Substitutions in a minibinder against TsaE

The target was TsaE, a bacterial protein required for making the tRNA modification threonylcarbamoyladenosine.

Target sequence: MPRFETALHFPDAEATAAFGRRLASLLAPGDVVLLSGPIGAGKSHLARACIAARLEVEGRVEDIPSPTFTLVQVYEVAGCEIWHADLYRLTHSDELVELGLEDAFASAICLIEWPDRLGDLAPAGALSIALSAAPDDSRTARLSSDDPRWAARLDGGTP

Starting binder, 66 residues: RRLYIRAYSPLLDFPPTDAEIAEFRRRFPGPFRVREERRGGRIRRLVLEGDRYTVEIDDPRLARRR

Modelled complex:
Amino acid sequence: MPRFETALHFPDAEATAAFGRRLASLLAPGDVVLLSGPIGAGKSHLARACIAARLEVEGRVEDIPSPTFTLVQVYEVAGCEIWHADLYRLTHSDELVELGLEDAFASAICLIEWPDRLGDLAPAGALSIALSAAPDDSRTARLSSDDPRWAARLDGGTP
Amino acid sequence: RRLYIRAYSPLLDFPPTDAEIAEFRRRFPGPFRVREERRGGRIRRLVLEGDRYTVEIDDPRLARRR
């Protein structure tokens, strides 16, 4: 029973990246984005586009390293931390407590892939984005949150 | 500008193996040097110093005990 729910269509990978860049302009410390969907659905592509935009780097999205191998990567820019986590390989959520992830939910921008591994740690009011891929290389993104203020934050530019 | 990335690897043996370091070299742009930070003879952090990135890989069980 989310307080906010909508769906977007991304005709190609560039549309996914463009949305990631748009999210970068909307997010602030304390915001958590939960990215779900199967392997290849575009979760990392969206997250890396968001990070690249916040870092104002000239490189391609591919130049932002994936956290699949490292679990969590933390970027620091303009006094704001951005946490990028890929929880696919997580075995126990207690490991995330040791990393300080709960504190990061309150103080940083967090982009979390495979968020069902969070269990009870998943913060209320996070923006959930569920991506699915079609054979024609397009994506559908279902956006939802228990915090209805995301509707206004996403207004005006949503495809 | 040179980017600073702090990374955690709780699912890997710490310190990372040679195979894991080779995987980092393959996935992160450009060449980099590997430097160890130690306390009491125990490696607590590996630092990957490259031209665009400095990546710190912490043992997460020790990272918050400074």
């Amino acid at each position: 029973m989310p307080r906010f729910e909508t769906a977007l269509h991304f005709p190609d990978a560039e549309a996914t990246a463009a949305f990631g860049r748009r999210l970068a302009s909307l997010l602030a410390p304390g915001d958590v984005v939960l990215l779900s969907g199967p392997i290849g659905a575009g979760k990392s592509h969206l997250a890396r586009a968001c990070i690249a935009a916040r870092l104002e780097v000239e490189g391609r999205v591919e130049d932002i390293p994936s956290p699949t191998f490292t679990l969590v990567q933390v970027y620091e820019v303009a006094g704001c931390e951005i946490w990028h986590a890929d929880l696919y390989r997580l075995t126990h959520s207690d490991e995330l407590v040791e990393l300080g992830l709960e504190d990061a939910f309150a103080s940083a921008i967090c982009l979390i892939e495979w968020p069902d591994r969070l269990g009870d740690l998943a913060p209320a009011g996070a923006l959930s984005i569920a991506l699915s891929a079609a054979p024609d290389d397009s994506r559908t993104a279902r956006l939802s949150s228990d915090d209805p203020r995301w509707a206004a934050r996403l207004d005006g530019g949503t495809p | 500008r040179r980017l600073y990335i702090r990374a955690y690897s709780p699912l890997l043996d710490f310190p990372p193996t040679d195979a894991e370091i080779a995987e980092f070299r393959r996935r992160f742009p450009g060449p980099f040097r590997v430097r160890e930070e130690r306390r009491g003879g125990r490696i607590r952090r590996l630092v990957l110093e490259g031209d665009r990135y400095t990546v710190e890989i912490d043992d997460p069980r020790l990272a918050r005990r400074r």

The site on TsaE comprised a strand from Val72 to Tyr75, the preceding loop from Ile64 to Leu71, and neighbouring residues including Asp63, Glu81, Arg89 and a helix bearing Glu95, Glu98 and Leu99. All structures and outcomes here were computed, and none was checked by experiment.

Each trial was made on the best design so far, called the reference. The first reference was the starting binder, which could not be placed reliably on TsaE, so its contacts were unknown.

Trial 1 changed binder Leu3, in the first strand, to Phe and loop residue Leu12 to Pro. The binder was predicted to bind about as before. Phe3 lay against target Leu55, Glu58 and Val61, while Pro12 found no lasting partner. The ring's packing brought no evident net benefit, and neither substitution was kept.

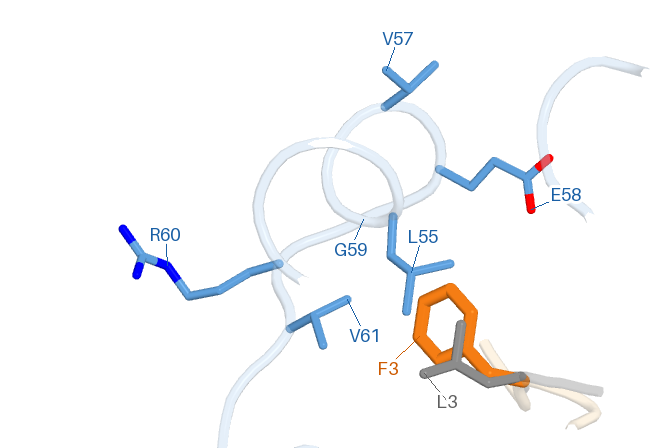
Leu3 to Phe, with the old side chain gray, the new one orange and target residues, including Leu55, Glu58 and Val61, blue. Throughout, dashed lines are the polar contacts of just the one model drawn; the discussion ignores those that don't recur across predictions.

Trial 2 changed Arg6, in the binder's first strand, to Gly. In models of the complex, the variant bound less favorably than the reference. Its placement remained uncertain, but flexible glycine may have destabilized the strand.

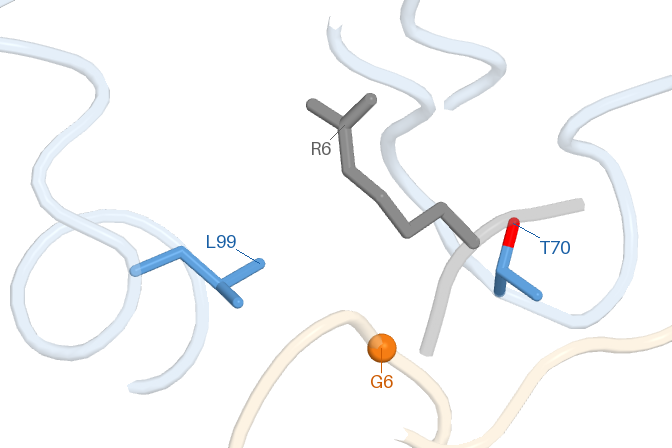
Arg6 to Gly near target Thr70 and Leu99, with the old binder laid onto the new pose.

Trial 3 changed binder Tyr8 to His in the first strand and Arg64 to Gly in the second helix. Against the reference, the variant ranked lower for predicted binding. No dependable pose emerged to show whether the smaller ring, the helix-weakening glycine or both were responsible.

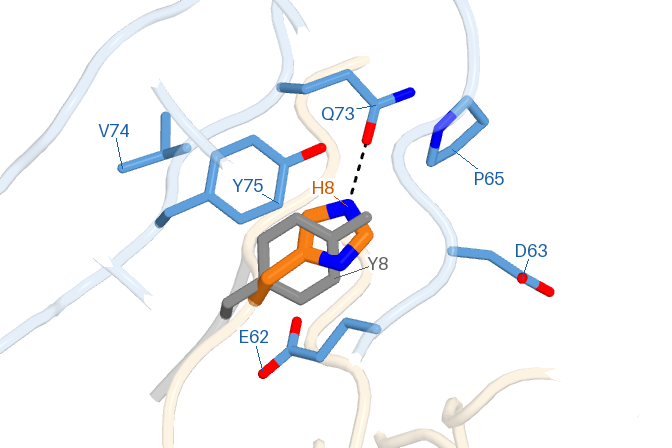
Tyr8 to His near target Pro65, Gln73 and Tyr75, with the old binder laid onto the new pose.

Trial 4 changed binder Pro29, in the loop after the first helix, to Lys. The binder was now expected to bind less readily. Its contacts stayed unresolved, though losing proline may have loosened the loop.

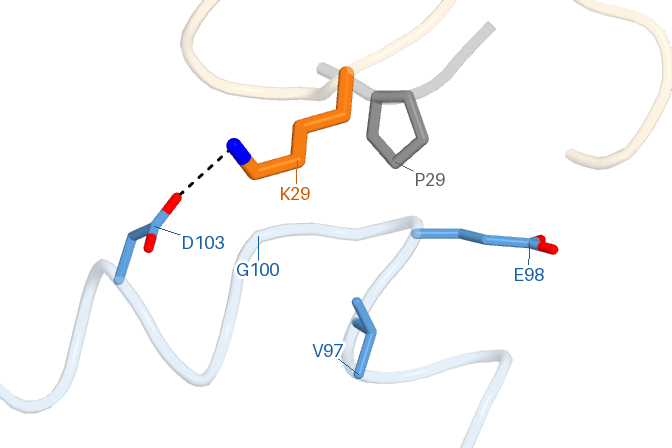
Pro29 to Lys near target Val97 and Glu98, with the old binder laid onto the new pose.

Trial 5 changed binder Ala7 to Gly in the first strand and Arg52 to Val in a loop. The modelled variant bound about as favorably as the reference. It had no settled position from which to infer a reason, and was set aside.

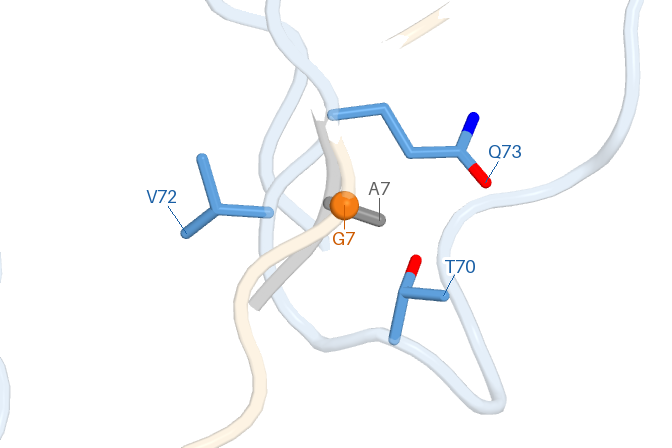
Ala7 to Gly beside target Thr70, Val72 and Gln73.

Trial 6 changed Pro60, in the binder's second helix, to Tyr. The variant ranked about level with the reference for predicted binding. Tyr60 hydrogen-bonded to target Glu98 and rested against it and Leu99, apparently to little advantage, and was not kept.

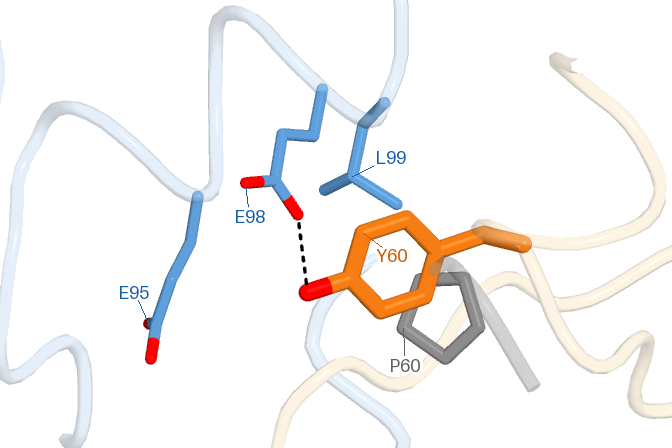
Pro60 to Tyr beside target Glu95, Glu98 and Leu99.

Trial 7 changed Leu3 to Pro and Tyr4 to Arg, both in the binder's first strand. Predicted binding stayed much the same. Pro3 touched target Leu55, while Arg4 only grazed Val74, Tyr75 and Glu76, perhaps too lightly to matter. The starting binder remained the reference.

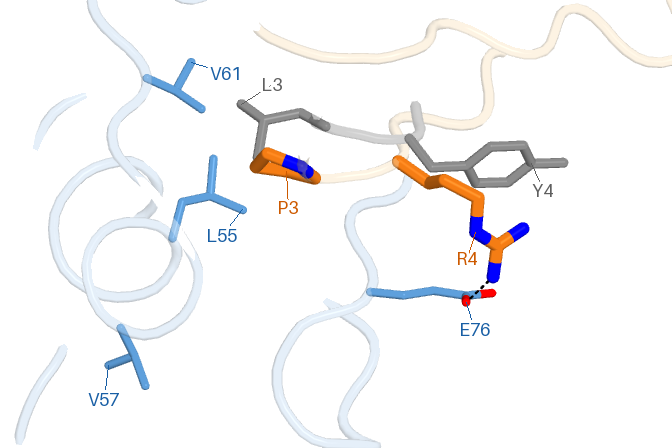
Leu3 to Pro and Tyr4 to Arg near target Leu55, Val57, Val61 and Glu76.

Trial 8 changed Arg27, in the binder's first helix, to Gln. In the computed complex, the variant bound more favorably than the reference. Gln27 hydrogen-bonded to the target backbone at Ser66 and Thr70 and to the side chains of Thr70 and Gln73. A compact amide both donates and accepts hydrogen bonds, which probably suited this loop better than a long, charged donor. The variant became the reference.

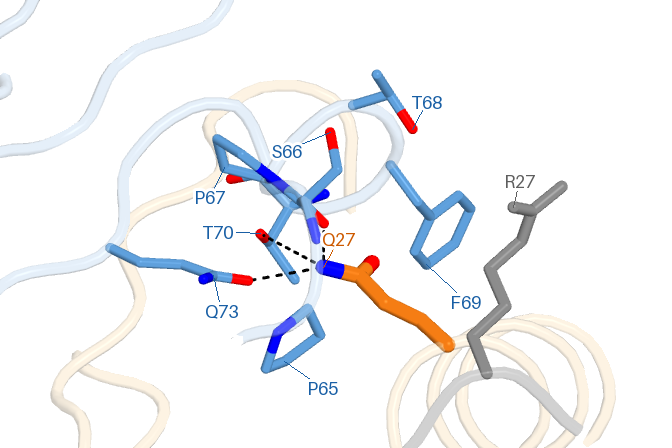
Arg27 to Gln among target Ser66, Phe69, Thr70 and Gln73.

Trial 9 changed binder Phe28, a loop residue resting on target Pro65 and Gln73, to Pro. The variant ranked far below the reference for predicted binding and had no reliable placement. Proline removed the aromatic surface and may also have bent the backbone beside Gln27.

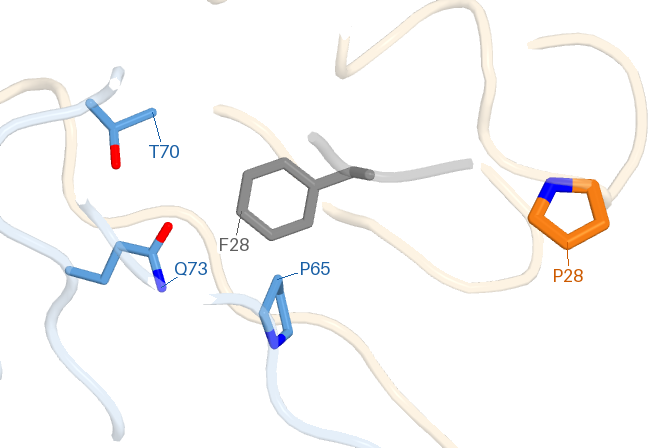
Phe28 to Pro near target Pro65, Thr70 and Gln73, with the variant laid onto the earlier pose.

Trial 10 changed binder Leu3, whose side chain reached from the first strand to target Leu55 and Tyr75, to Ala. The binder was now predicted to bind far less readily, and its pose became uncertain. A methyl group was probably too small for this nonpolar patch. Phe and Pro had made little difference here, but only alongside other substitutions and in a binder with no defined pose to lose.

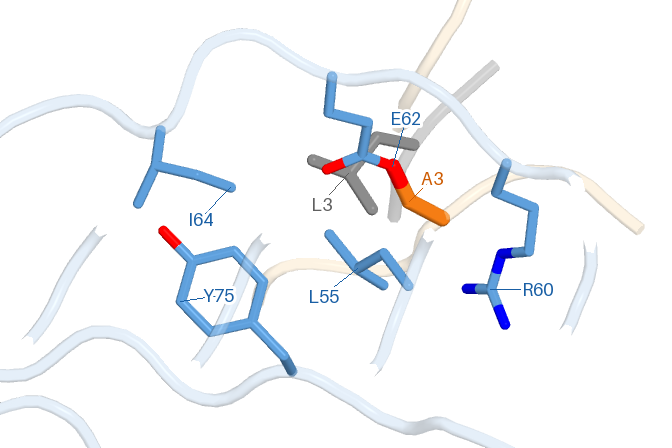
Leu3 to Ala near target Leu55, Ile64 and Tyr75.

Trial 11 changed Ser9, which ended the binder's first strand against target Thr70, to Glu. The modelled variant bound far less favorably than the reference. No clear arrangement survived, suggesting that the spot could not accommodate a longer, charged side chain.

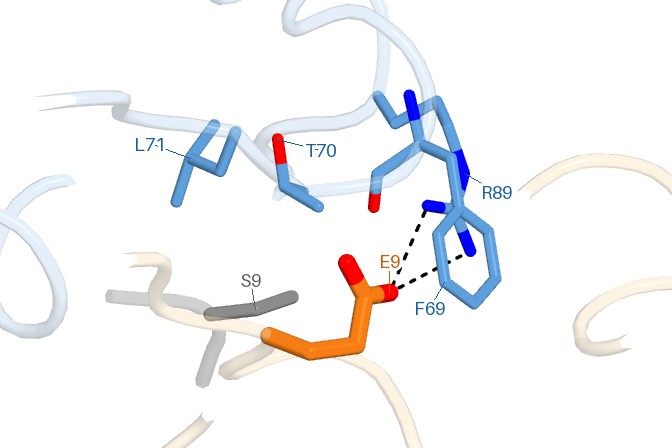
Ser9 to Glu near target Phe69, Thr70, Leu71 and Arg89.

Trial 12 changed Tyr53, in the binder's fourth strand, to His. The tyrosine had hydrogen-bonded to the backbone of target Asp63 and leaned on Pro65. Compared with the reference, the variant ranked lower for predicted binding. His53 kept the hydrogen bond but lost the proline contact, so the larger ring's packing likely mattered.

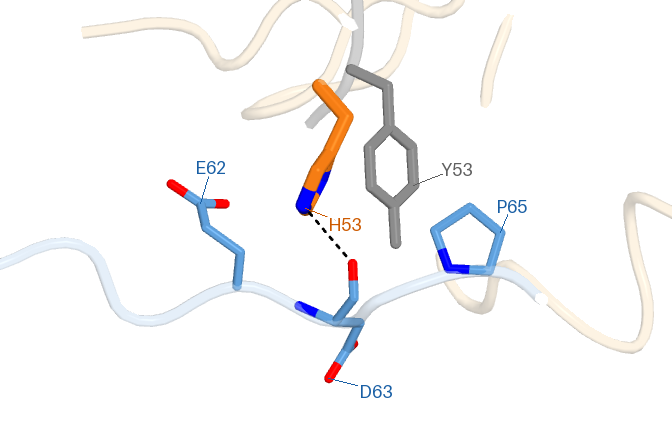
Tyr53 to His beside target Glu62, Asp63 and Pro65.

Trial 13 changed binder Ile5, a first-strand residue packed against target Gln73 and Tyr75, to Asn. The binder was expected to bind much less readily and could no longer be positioned with confidence. Asparagine is polar and a poorer strand former, so both packing and strand shape may have suffered.

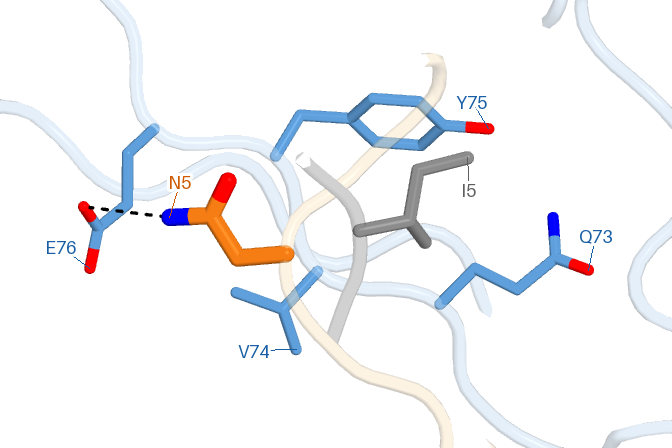
Ile5 to Asn beside target Gln73, Val74 and Tyr75.

Trial 14 changed binder Arg6 to Asn and Gln27 to Lys. Arg6 had paired its backbone with target Val74, packed against that residue and formed a salt bridge with Glu81, while Gln27 had bonded to Ser66, Thr70 and Gln73. In models, the variant bound far less favorably than the reference, without a trustworthy pose. Asn could not form the salt bridge, and Lys, like the original Arg27, lacked a side-chain acceptor. Either could explain the loss.

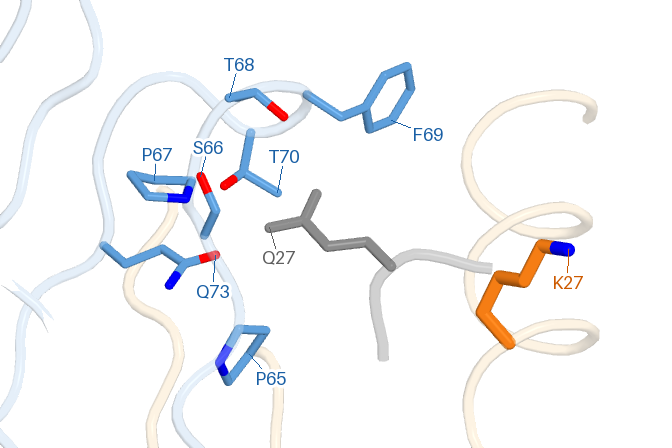
Gln27 to Lys near target Ser66, Thr70 and Gln73, with the variant laid onto the earlier pose.

Trial 15 changed binder Pro10 to Leu and Phe24 to Leu. Pro10, in a loop, had touched target Leu71, Glu95 and Leu99, and Phe24, in the first helix, had touched Phe69 and Thr70. The variant ranked far above the reference for predicted binding and replaced it. Leu10 still met Glu95 and Leu99, and Leu24 still met Phe69. Elsewhere, binder Leu11 gained packing with target Phe69, Glu23 a salt bridge with target Arg89, and Gln27 packing with target Ser66, while binder Leu3 and Tyr8 left target Leu55 and Leu99, respectively. The binder seemed to settle better around the target loop, though neither substitution could be credited alone.

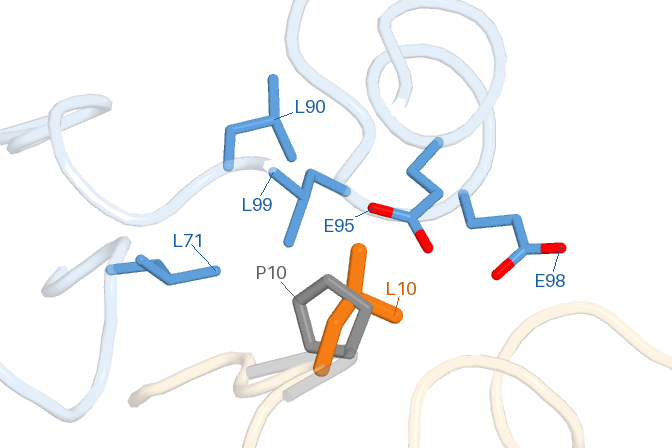
Pro10 to Leu near target Leu71, Glu95 and Leu99.

Trial 16 changed Arg44, in the binder's third strand and without a persistent target contact, to Asp. The binder was now predicted to bind more readily, and the substitution was kept. Asp44 also lacked a target partner, although binder Leu3 gained contact with target Val57 and binder Pro29 with target Asp63. No direct contact explained the gain, which may have come through the binder's charge or fold.

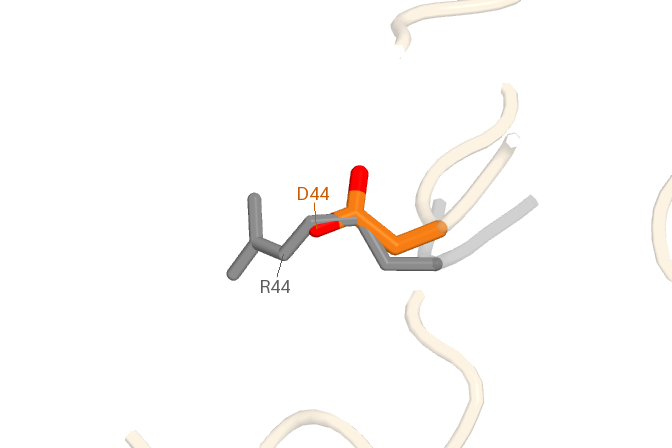
Arg44 to Asp, with no target residue close enough to be drawn.

This last variant was the best overall and ranked far above the start for predicted binding. It carried Pro10 to Leu, Phe24 to Leu, Arg27 to Gln and Arg44 to Asp.

Final binder: RRLYIRAYSLLLDFPPTDAEIAELRRQFPGPFRVREERRGGRIDRLVLEGDRYTVEIDDPRLARRR

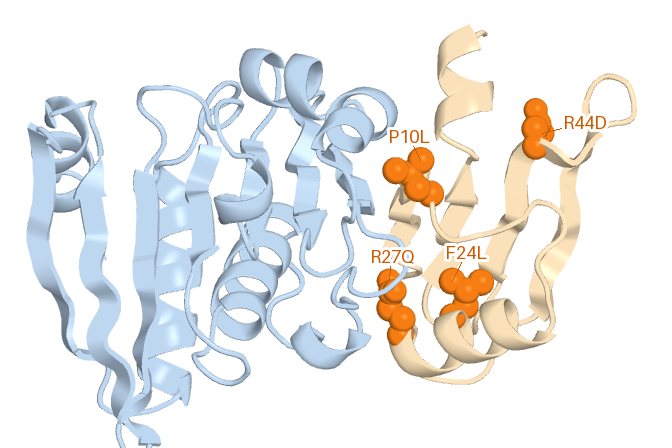
The final complex, with TsaE pale blue, the binder pale orange and the side chains that differ from the start as orange spheres.

Overall, the predictions favored a binder that paired a strand with the target's, through the backbones of binder Arg6 and Tyr8 at target Val74 and Val72. That strand did best with sizeable nonpolar side chains at positions 3 and 5, a small one at 9, and Arg6 within reach of target Glu81. Against the target loop, they favored a neutral amide at binder position 27 and aromatic rings at 28 and 53, although Tyr53 was not among the final contacts. Leucines at 10 and 24 were favored as a pair, with binder Leu11, Leu12 and Leu24 gathered on target Phe69, and Asp was preferred to Arg at 44, outside the interface. Binder Glu23, Arg52 and Arg61 supplied complementary charges for target Arg89, Asp63 and Glu98, respectively. The predictions argued against Ala at 3, Asn at 5, Gly at 6, Glu at 9, Pro at 28, Lys at 29, His at 53 and, probably, any long positive side chain at 27.